Researcher: The target is an OmpR family DNA-binding response regulator from Parvularcula, and the binder is a 120-residue nanobody.

Target: MTTTLILLAEDNVMIGMMMQLDLQDAGYEVAGPAVTNAAALKLLAGSRPALALVDIDLKDGDSGLDLARTLKDEFDVPTLFVTGQTQEASGEALGVLTKPFQSETLLSSVEAALDYIRTGTQPAPQPGLIWF

Starting design: QVKLQQSGGGLVQPGGSLRLSCAASESIANALLVGWYRQAPGNQRELVATIGYFGKLKYADSVKGRFTISRDNAKNTVYLQMNNLEPGDTAVYYCNLELLDGGLRYEEYWGQGTQVTVSS

Folding the sequences together gives this model.
Amino acid sequence: MTTTLILLAEDNVMIGMMMQLDLQDAGYEVAGPAVTNAAALKLLAGSRPALALVDIDLKDGDSGLDLARTLKDEFDVPTLFVTGQTQEASGEALGVLTKPFQSETLLSSVEAALDYIRTGTQPAPQPGLIWF
Amino acid sequence: QVKLQQSGGGLVQPGGSLRLSCAASESIANALLVGWYRQAPGNQRELVATIGYFGKLKYADSVKGRFTISRDNAKNTVYLQMNNLEPGDTAVYYCNLELLDGGLRYEEYWGQGTQVTVSS
């Protein structure tokens, strides 16, 4: 009976804080927002998130694509990209949610990603949300 | 509710081998984590070996090279092959399963435990 933990990697402070608050208000725990790949990986030292929300463009030229690969290969953490850079999204993640989005869309996308993880069944497409 | 039924274990001499089994009453194919933990008297329960969501294997340093975790999804069973056992491996071994429940929580399930005793 453990609260679902979500890792958040986002370098835009306002967007990251809004996402964190939306997720926390919905009842999730949040690790982050982390603004670099290194910061995100350090947050894993004490816990294992069920899902990571990762922007492809991170601080200091860090790539969320590289972060998602590391999360999958080294930490067994599935990723949903949350980004305006959808043309760079790849199959290393479960899918991609396109910025901008409303809080309701963020929460429904997280719920869908967790259902995908739980069942192994790809969810139905939604506007702004594409599954790989 | 998922039930975990353990088997295997027992008394073995140092250097010996045992194989522990843990059969789940439901599918383990999409588990966040399947694993083995152990607890010796007076100690905290400690991680022995796990298989993550994407299949990543993780071992405690004290068992690396001697223990192997595996699973058979068709039988919903997870295994721990324990080779070159040492007296320090004496403990009750527990299998563990973590599943998302589809909501804001995930559920942990534990097997009943099986005693492993390594003595001369």

How does the design sit?

Modeller: Everything said here about structure and binding is computed, with no laboratory measurement behind it. Numbering is sequential along each chain, not by an antibody scheme.

In the binder's CDR1 loop, Asn30 rests against target Arg118 and hydrogen bonds to the backbone of Thr119. In CDR2, the backbone from Tyr53 through Lys56 hydrogen bonds to target Asp76, while Tyr53 and Phe54 lie against the surface around target Pro78. In CDR3, Leu100 meets the target's helical Leu114, Ile117 and Arg118, and Leu104 and Tyr106 pair backbone to backbone with target Thr4 and Thr2. This design is the first baseline.

Researcher: What happens with binder Phe54 to Glu?

Modeller: Computed binding goes down sharply. Phe54 lies against target Lys72, Asp76, Val77 and Pro78, whereas the mutant has no reliable placement. Glutamate probably gives up the ring's broad contact while bringing negative charge near Asp76.

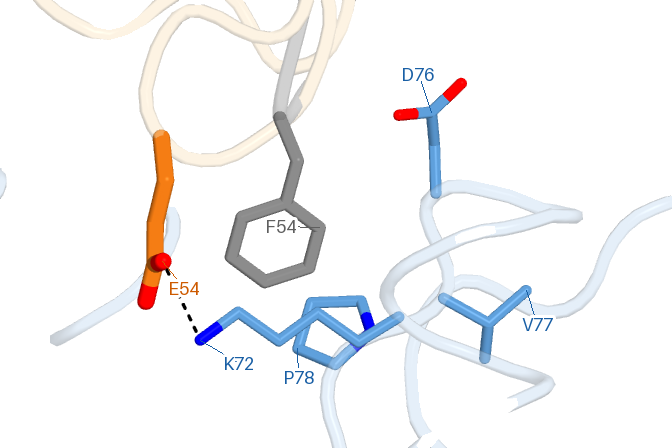
Binder Phe54 to Glu, with the old side chain in gray, the new one in orange, and target Lys72, Asp76, Val77 and Pro78 in blue. The close-ups each come from a single predicted structure, whose polar contacts are dashed; only those that persist from model to model count as bonds in the text.

Researcher: And binder Gly52 to Arg, in the same loop?

Modeller: It comes out behind in the prediction. Glycine only grazes target Asp76. Arginine presses against that residue but also approaches target Arg48, and binder Gly55 loses its backbone bond to Asp76. Repulsion between the positive charges and a disturbed loop may outweigh the added contact.

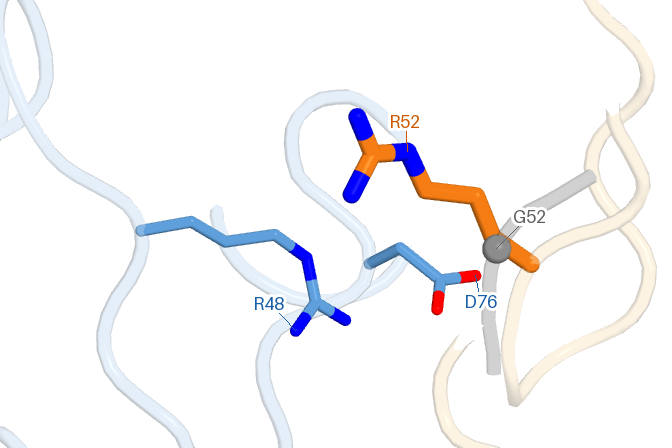
Binder Gly52 to Arg, with target Arg48 and Asp76.

Researcher: What about binder Leu32 to Gly, in CDR1?

Modeller: That is a large predicted loss, with no dependable pose. Leu32 only brushes target Arg48 and Ile117, so its contacts don't explain the size. It may support the binder's own loops, which glycine would leave more flexible.

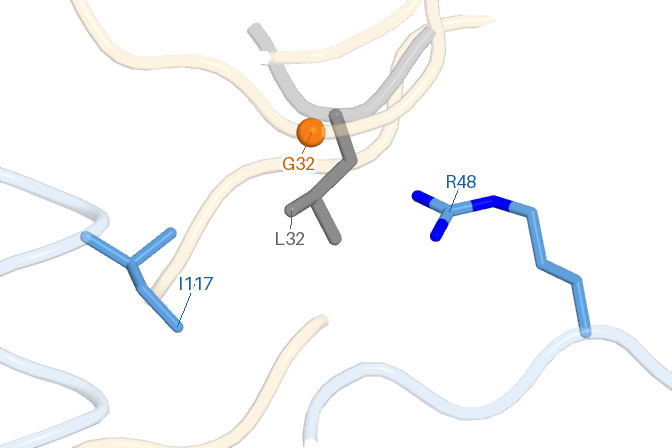
Binder Leu32 to Gly, with target Arg48 and Ile117.

Researcher: How does binder Asp101 to Asn fare, in CDR3?

Modeller: Computed binding is about level, so the change is not kept. Aspartate hardly reaches target Arg118, and asparagine makes no lasting target contact, although binder Asn30 now also leans on target Thr119. The negative charge seems to contribute little.

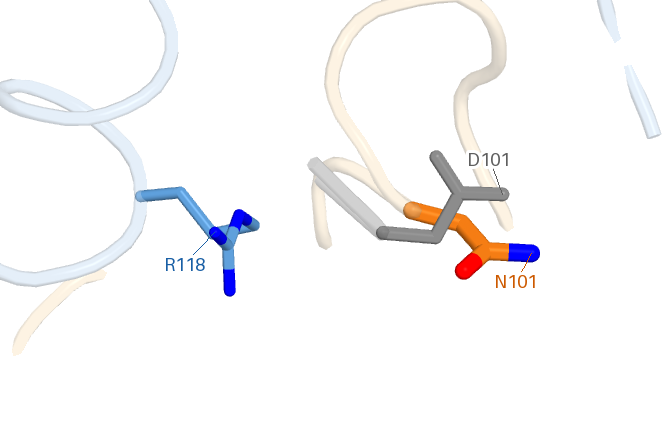
Binder Asp101 to Asn, with target Arg118.

Researcher: What does binder Tyr53 to Leu do?

Modeller: It is expected to hurt badly. Besides its backbone bond to target Asp76, tyrosine covers Pro78 and Ile117 and hydrogen bonds to the Ile117 backbone. The mutant cannot be placed with confidence. Leucine is hydrophobic too, but lacks the ring and hydroxyl that presumably let tyrosine span the target's loop and helix.

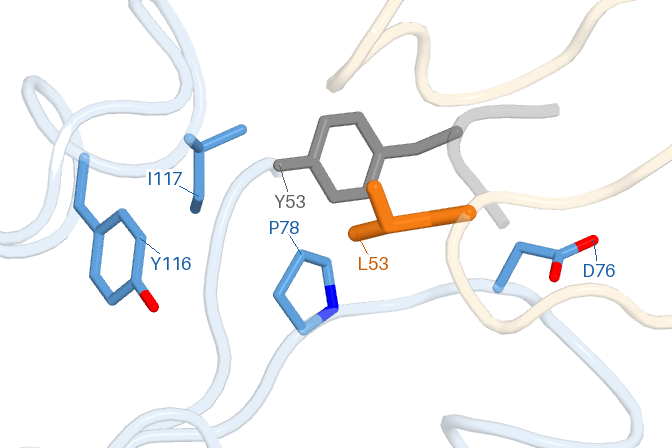
Binder Tyr53 to Leu, with target Asp76, Pro78, Tyr116 and Ile117.

Researcher: And binder Gly52 to Pro?

Modeller: This mutant falls far behind in the prediction, and its position on the target is uncertain. Glycine's faint contact with target Asp76 is little to lose. More likely, proline's rigid backbone distorts the CDR2 turn that holds Asp76.

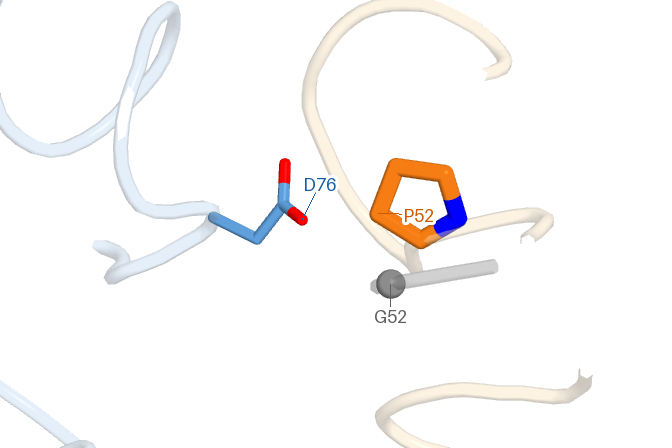
Binder Gly52 to Pro, with target Asp76.

Researcher: What comes of binder Asn30 to Thr?

Modeller: The prediction is roughly a tie, so the baseline keeps Asn30. Threonine hydrogen bonds to the backbone of target Arg118 instead of Thr119, and rests against both. Binder Gly55 loses its bond to target Asp76, but overall threonine appears to be a fair substitute.

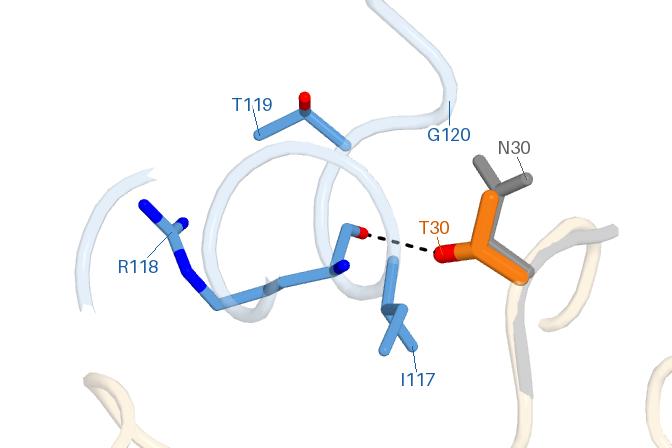
Binder Asn30 to Thr, with target Ile117, Arg118, Thr119 and Gly120.

Researcher: How about binder Gly55 to Pro, in CDR2?

Modeller: Computed binding drops steeply. Glycine's backbone bonds to target Asp76, while the mutant finds no convincing pose. Proline has no backbone NH to donate and cannot adopt many of glycine's angles, and either could spoil this turn.

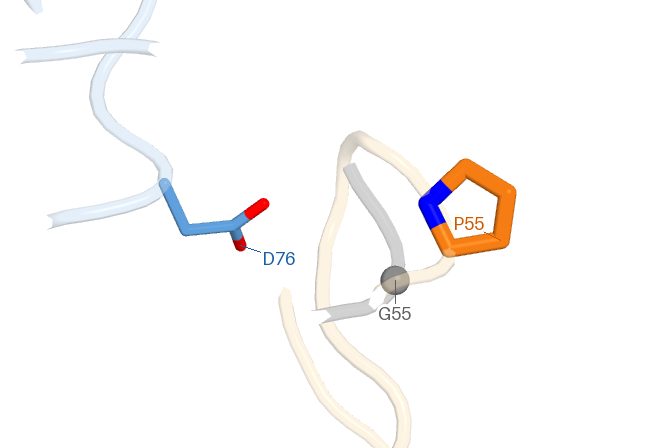
Binder Gly55 to Pro, with target Asp76.

Researcher: And binder Asn30 to Asp?

Modeller: A large predicted loss follows, with no trustworthy placement. Asparagine can donate a hydrogen bond to the target backbone at Thr119, and the similarly shaped aspartate cannot. Its charge may face backbone oxygens there, a cost that nearby target Arg118 apparently does not offset.

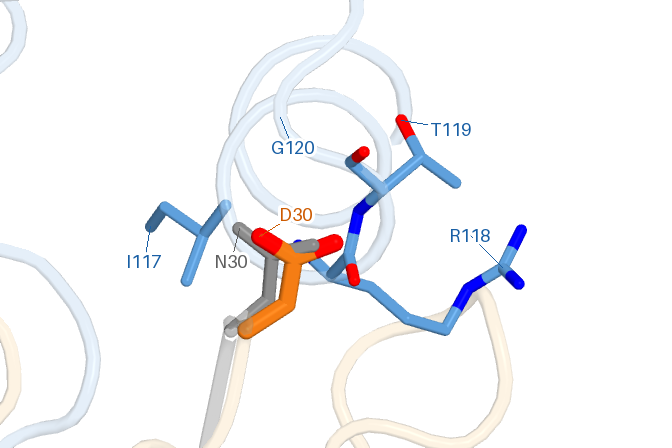
Binder Asn30 to Asp, laid onto the baseline's pose, with target Ile117, Arg118, Thr119 and Gly120.

Researcher: What is the outcome for binder Phe54 to Ile?

Modeller: It comes out far behind in the prediction. The ring's contacts with target Lys72, Asp76, Val77 and Pro78 give way to an uncertain pose. Since isoleucine is also nonpolar, this suggests that the ring's flat shape and reach matter.

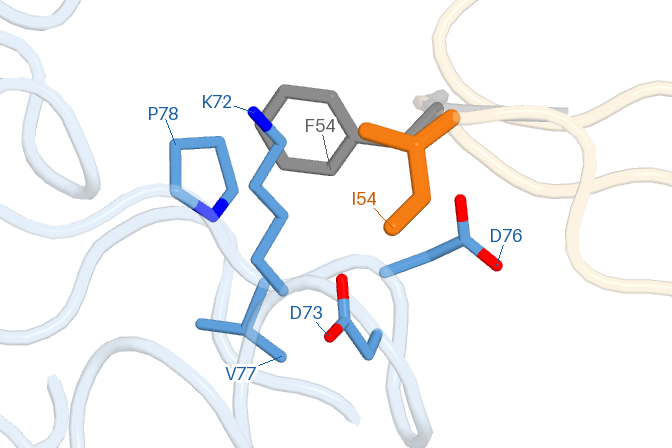
Binder Phe54 to Ile, laid onto the baseline's pose, with target Lys72, Asp73, Asp76, Val77 and Pro78.

Researcher: What about binder Asn30 to Ser?

Modeller: Computed binding goes down. Serine still touches target Arg118, and trades the bond to Thr119 for bonds to the backbones of Ile117 and Gly120. These contacts don't clearly explain the loss, though the smaller side chain may fill the site less well.

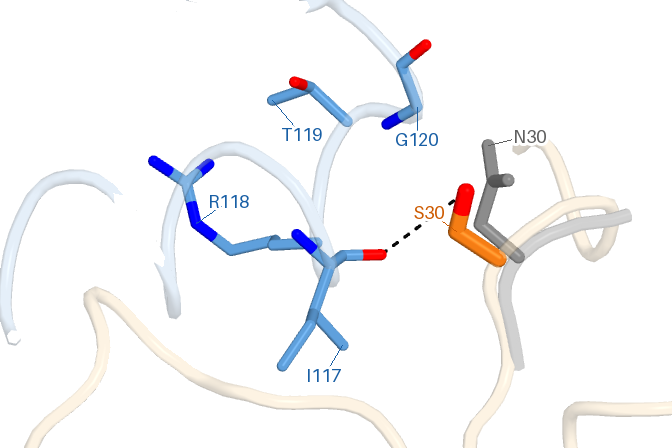
Binder Asn30 to Ser, with target Ile117, Arg118, Thr119 and Gly120.

Researcher: And binder Phe54 to Val?

Modeller: That is expected to hurt greatly, and no reliable pose emerges. Short, branched valine probably cannot cover the surface from target Lys72 to Pro78 as phenylalanine does. Loss of the ring is what it shares with the glutamate and isoleucine mutants.

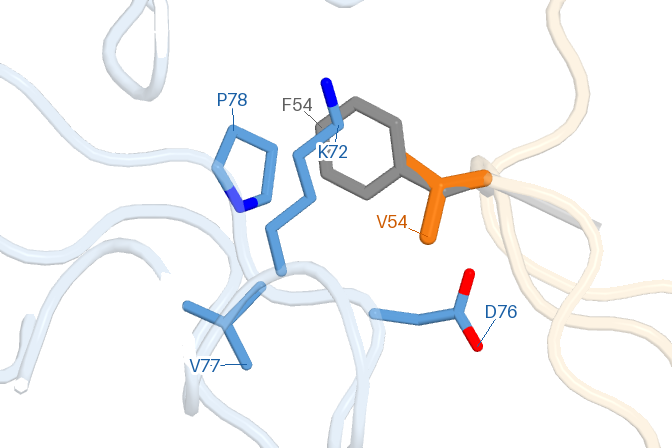
Binder Phe54 to Val, laid onto the baseline's pose, with target Lys72, Asp76, Val77 and Pro78.

Researcher: How does binder Asn30 to Ala compare?

Modeller: It is a predicted loss. Alanine stays against target Arg118 but cannot make the side-chain bond to Thr119. Binder Tyr53 also loses its bond to target Ile117, as does binder Gly55 with target Asp76. Position 30 may therefore help seat CDR2 as well.

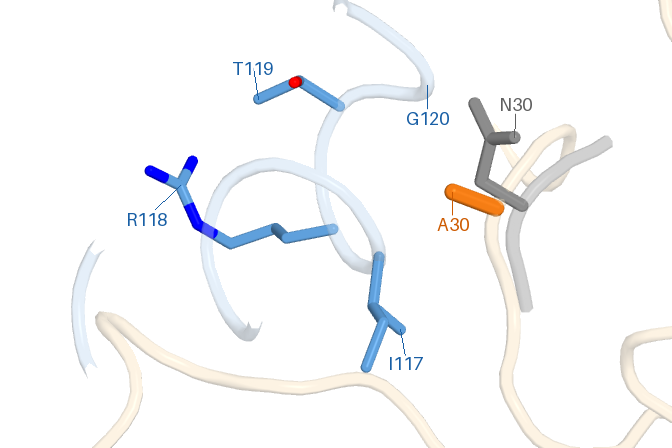
Binder Asn30 to Ala, with target Ile117, Arg118, Thr119 and Gly120.

Researcher: What happens with binder Tyr106 to Met, in CDR3?

Modeller: It comes out ahead in the prediction and becomes the baseline. Methionine keeps the backbone pairing with target Thr2 but loses tyrosine's packing against it. The contacts don't explain the gain, though they suggest that the backbone matters more here than the ring.

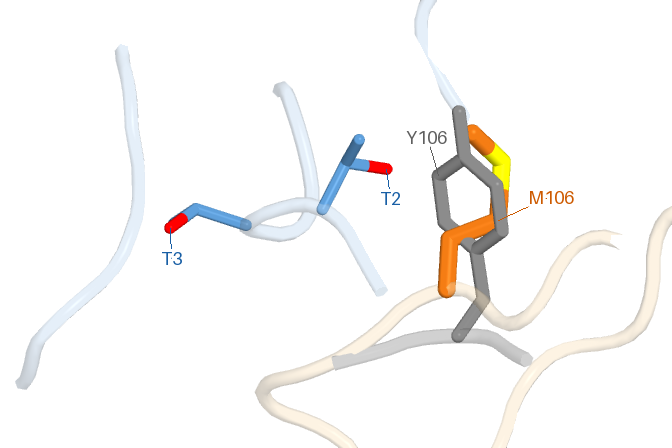
Binder Tyr106 to Met, with target Thr2 and Thr3.

Researcher: With Met106 in place, what does binder Gly102 to Arg do?

Modeller: Computed binding goes up, and the change is kept. Glycine scarcely meets target Arg118, and arginine puts a like charge near it, which alone should be unfavorable. But CDR3 also rearranges. Binder Gly103 loses its backbone bond to target Thr4. Binder Leu104 gives up its backbone pairing with Thr4 and its contact with target Gly27, settling against target Glu111, Leu114 and Asp115. That new contact with the helix may outweigh the repulsion.

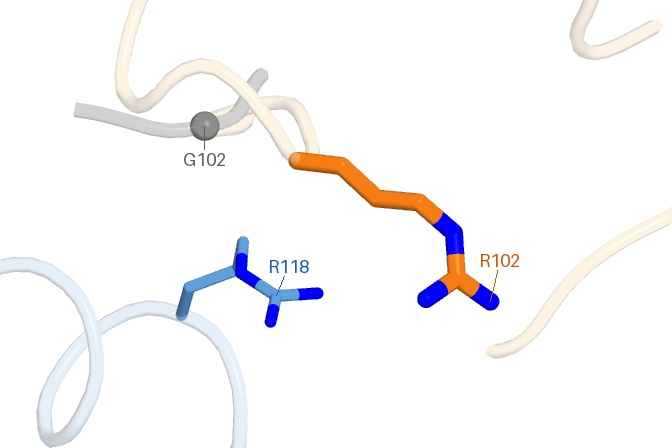
Binder Gly102 to Arg, with target Arg118.

Researcher: Which design is best overall?

Modeller: The one carrying Tyr106 to Met and Gly102 to Arg. It is far ahead of the start in the prediction, with a confidently modelled interface.

Final design: QVKLQQSGGGLVQPGGSLRLSCAASESIANALLVGWYRQAPGNQRELVATIGYFGKLKYADSVKGRFTISRDNAKNTVYLQMNNLEPGDTAVYYCNLELLDRGLRMEEYWGQGTQVTVSS

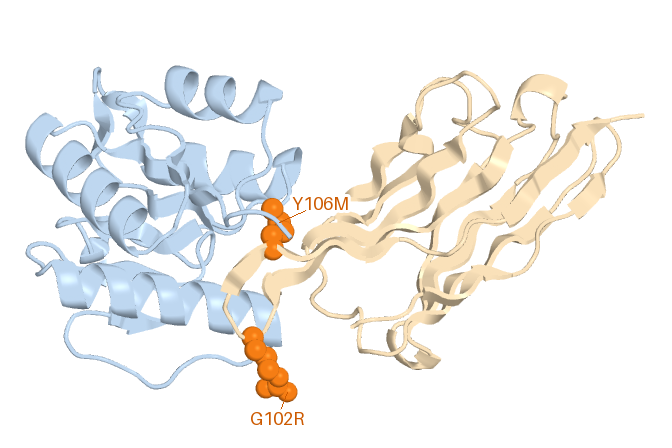
The whole final complex, with the target in pale blue, the binder in pale orange, and binder Arg102 and Met106 as orange spheres.

Researcher: So what does this target want from a binder?

Modeller: The predictions favor a CDR2 backbone that holds target Asp76, with glycines at binder positions 52 and 55, tyrosine at 53 reaching target Ile117, and phenylalanine at 54 beside target Pro78. In CDR1 they favor leucine at 32 and a neutral hydrogen-bond donor at 30, either asparagine or threonine.

In CDR3 they favor leucines at 100 and 104 against the helix around target Leu114, methionine at 106 with its backbone paired to target Thr2, and arginine at 102, whose benefit is probably indirect. The final model also has a salt bridge from binder Glu98 to target Arg48, which no mutant tests.

On the binder, the predictions argue against replacing the rings at 53 and 54 with nonaromatic side chains, putting proline at 52 or 55, arginine at 52 or glycine at 32, and making position 30 acidic or as small as serine or alanine.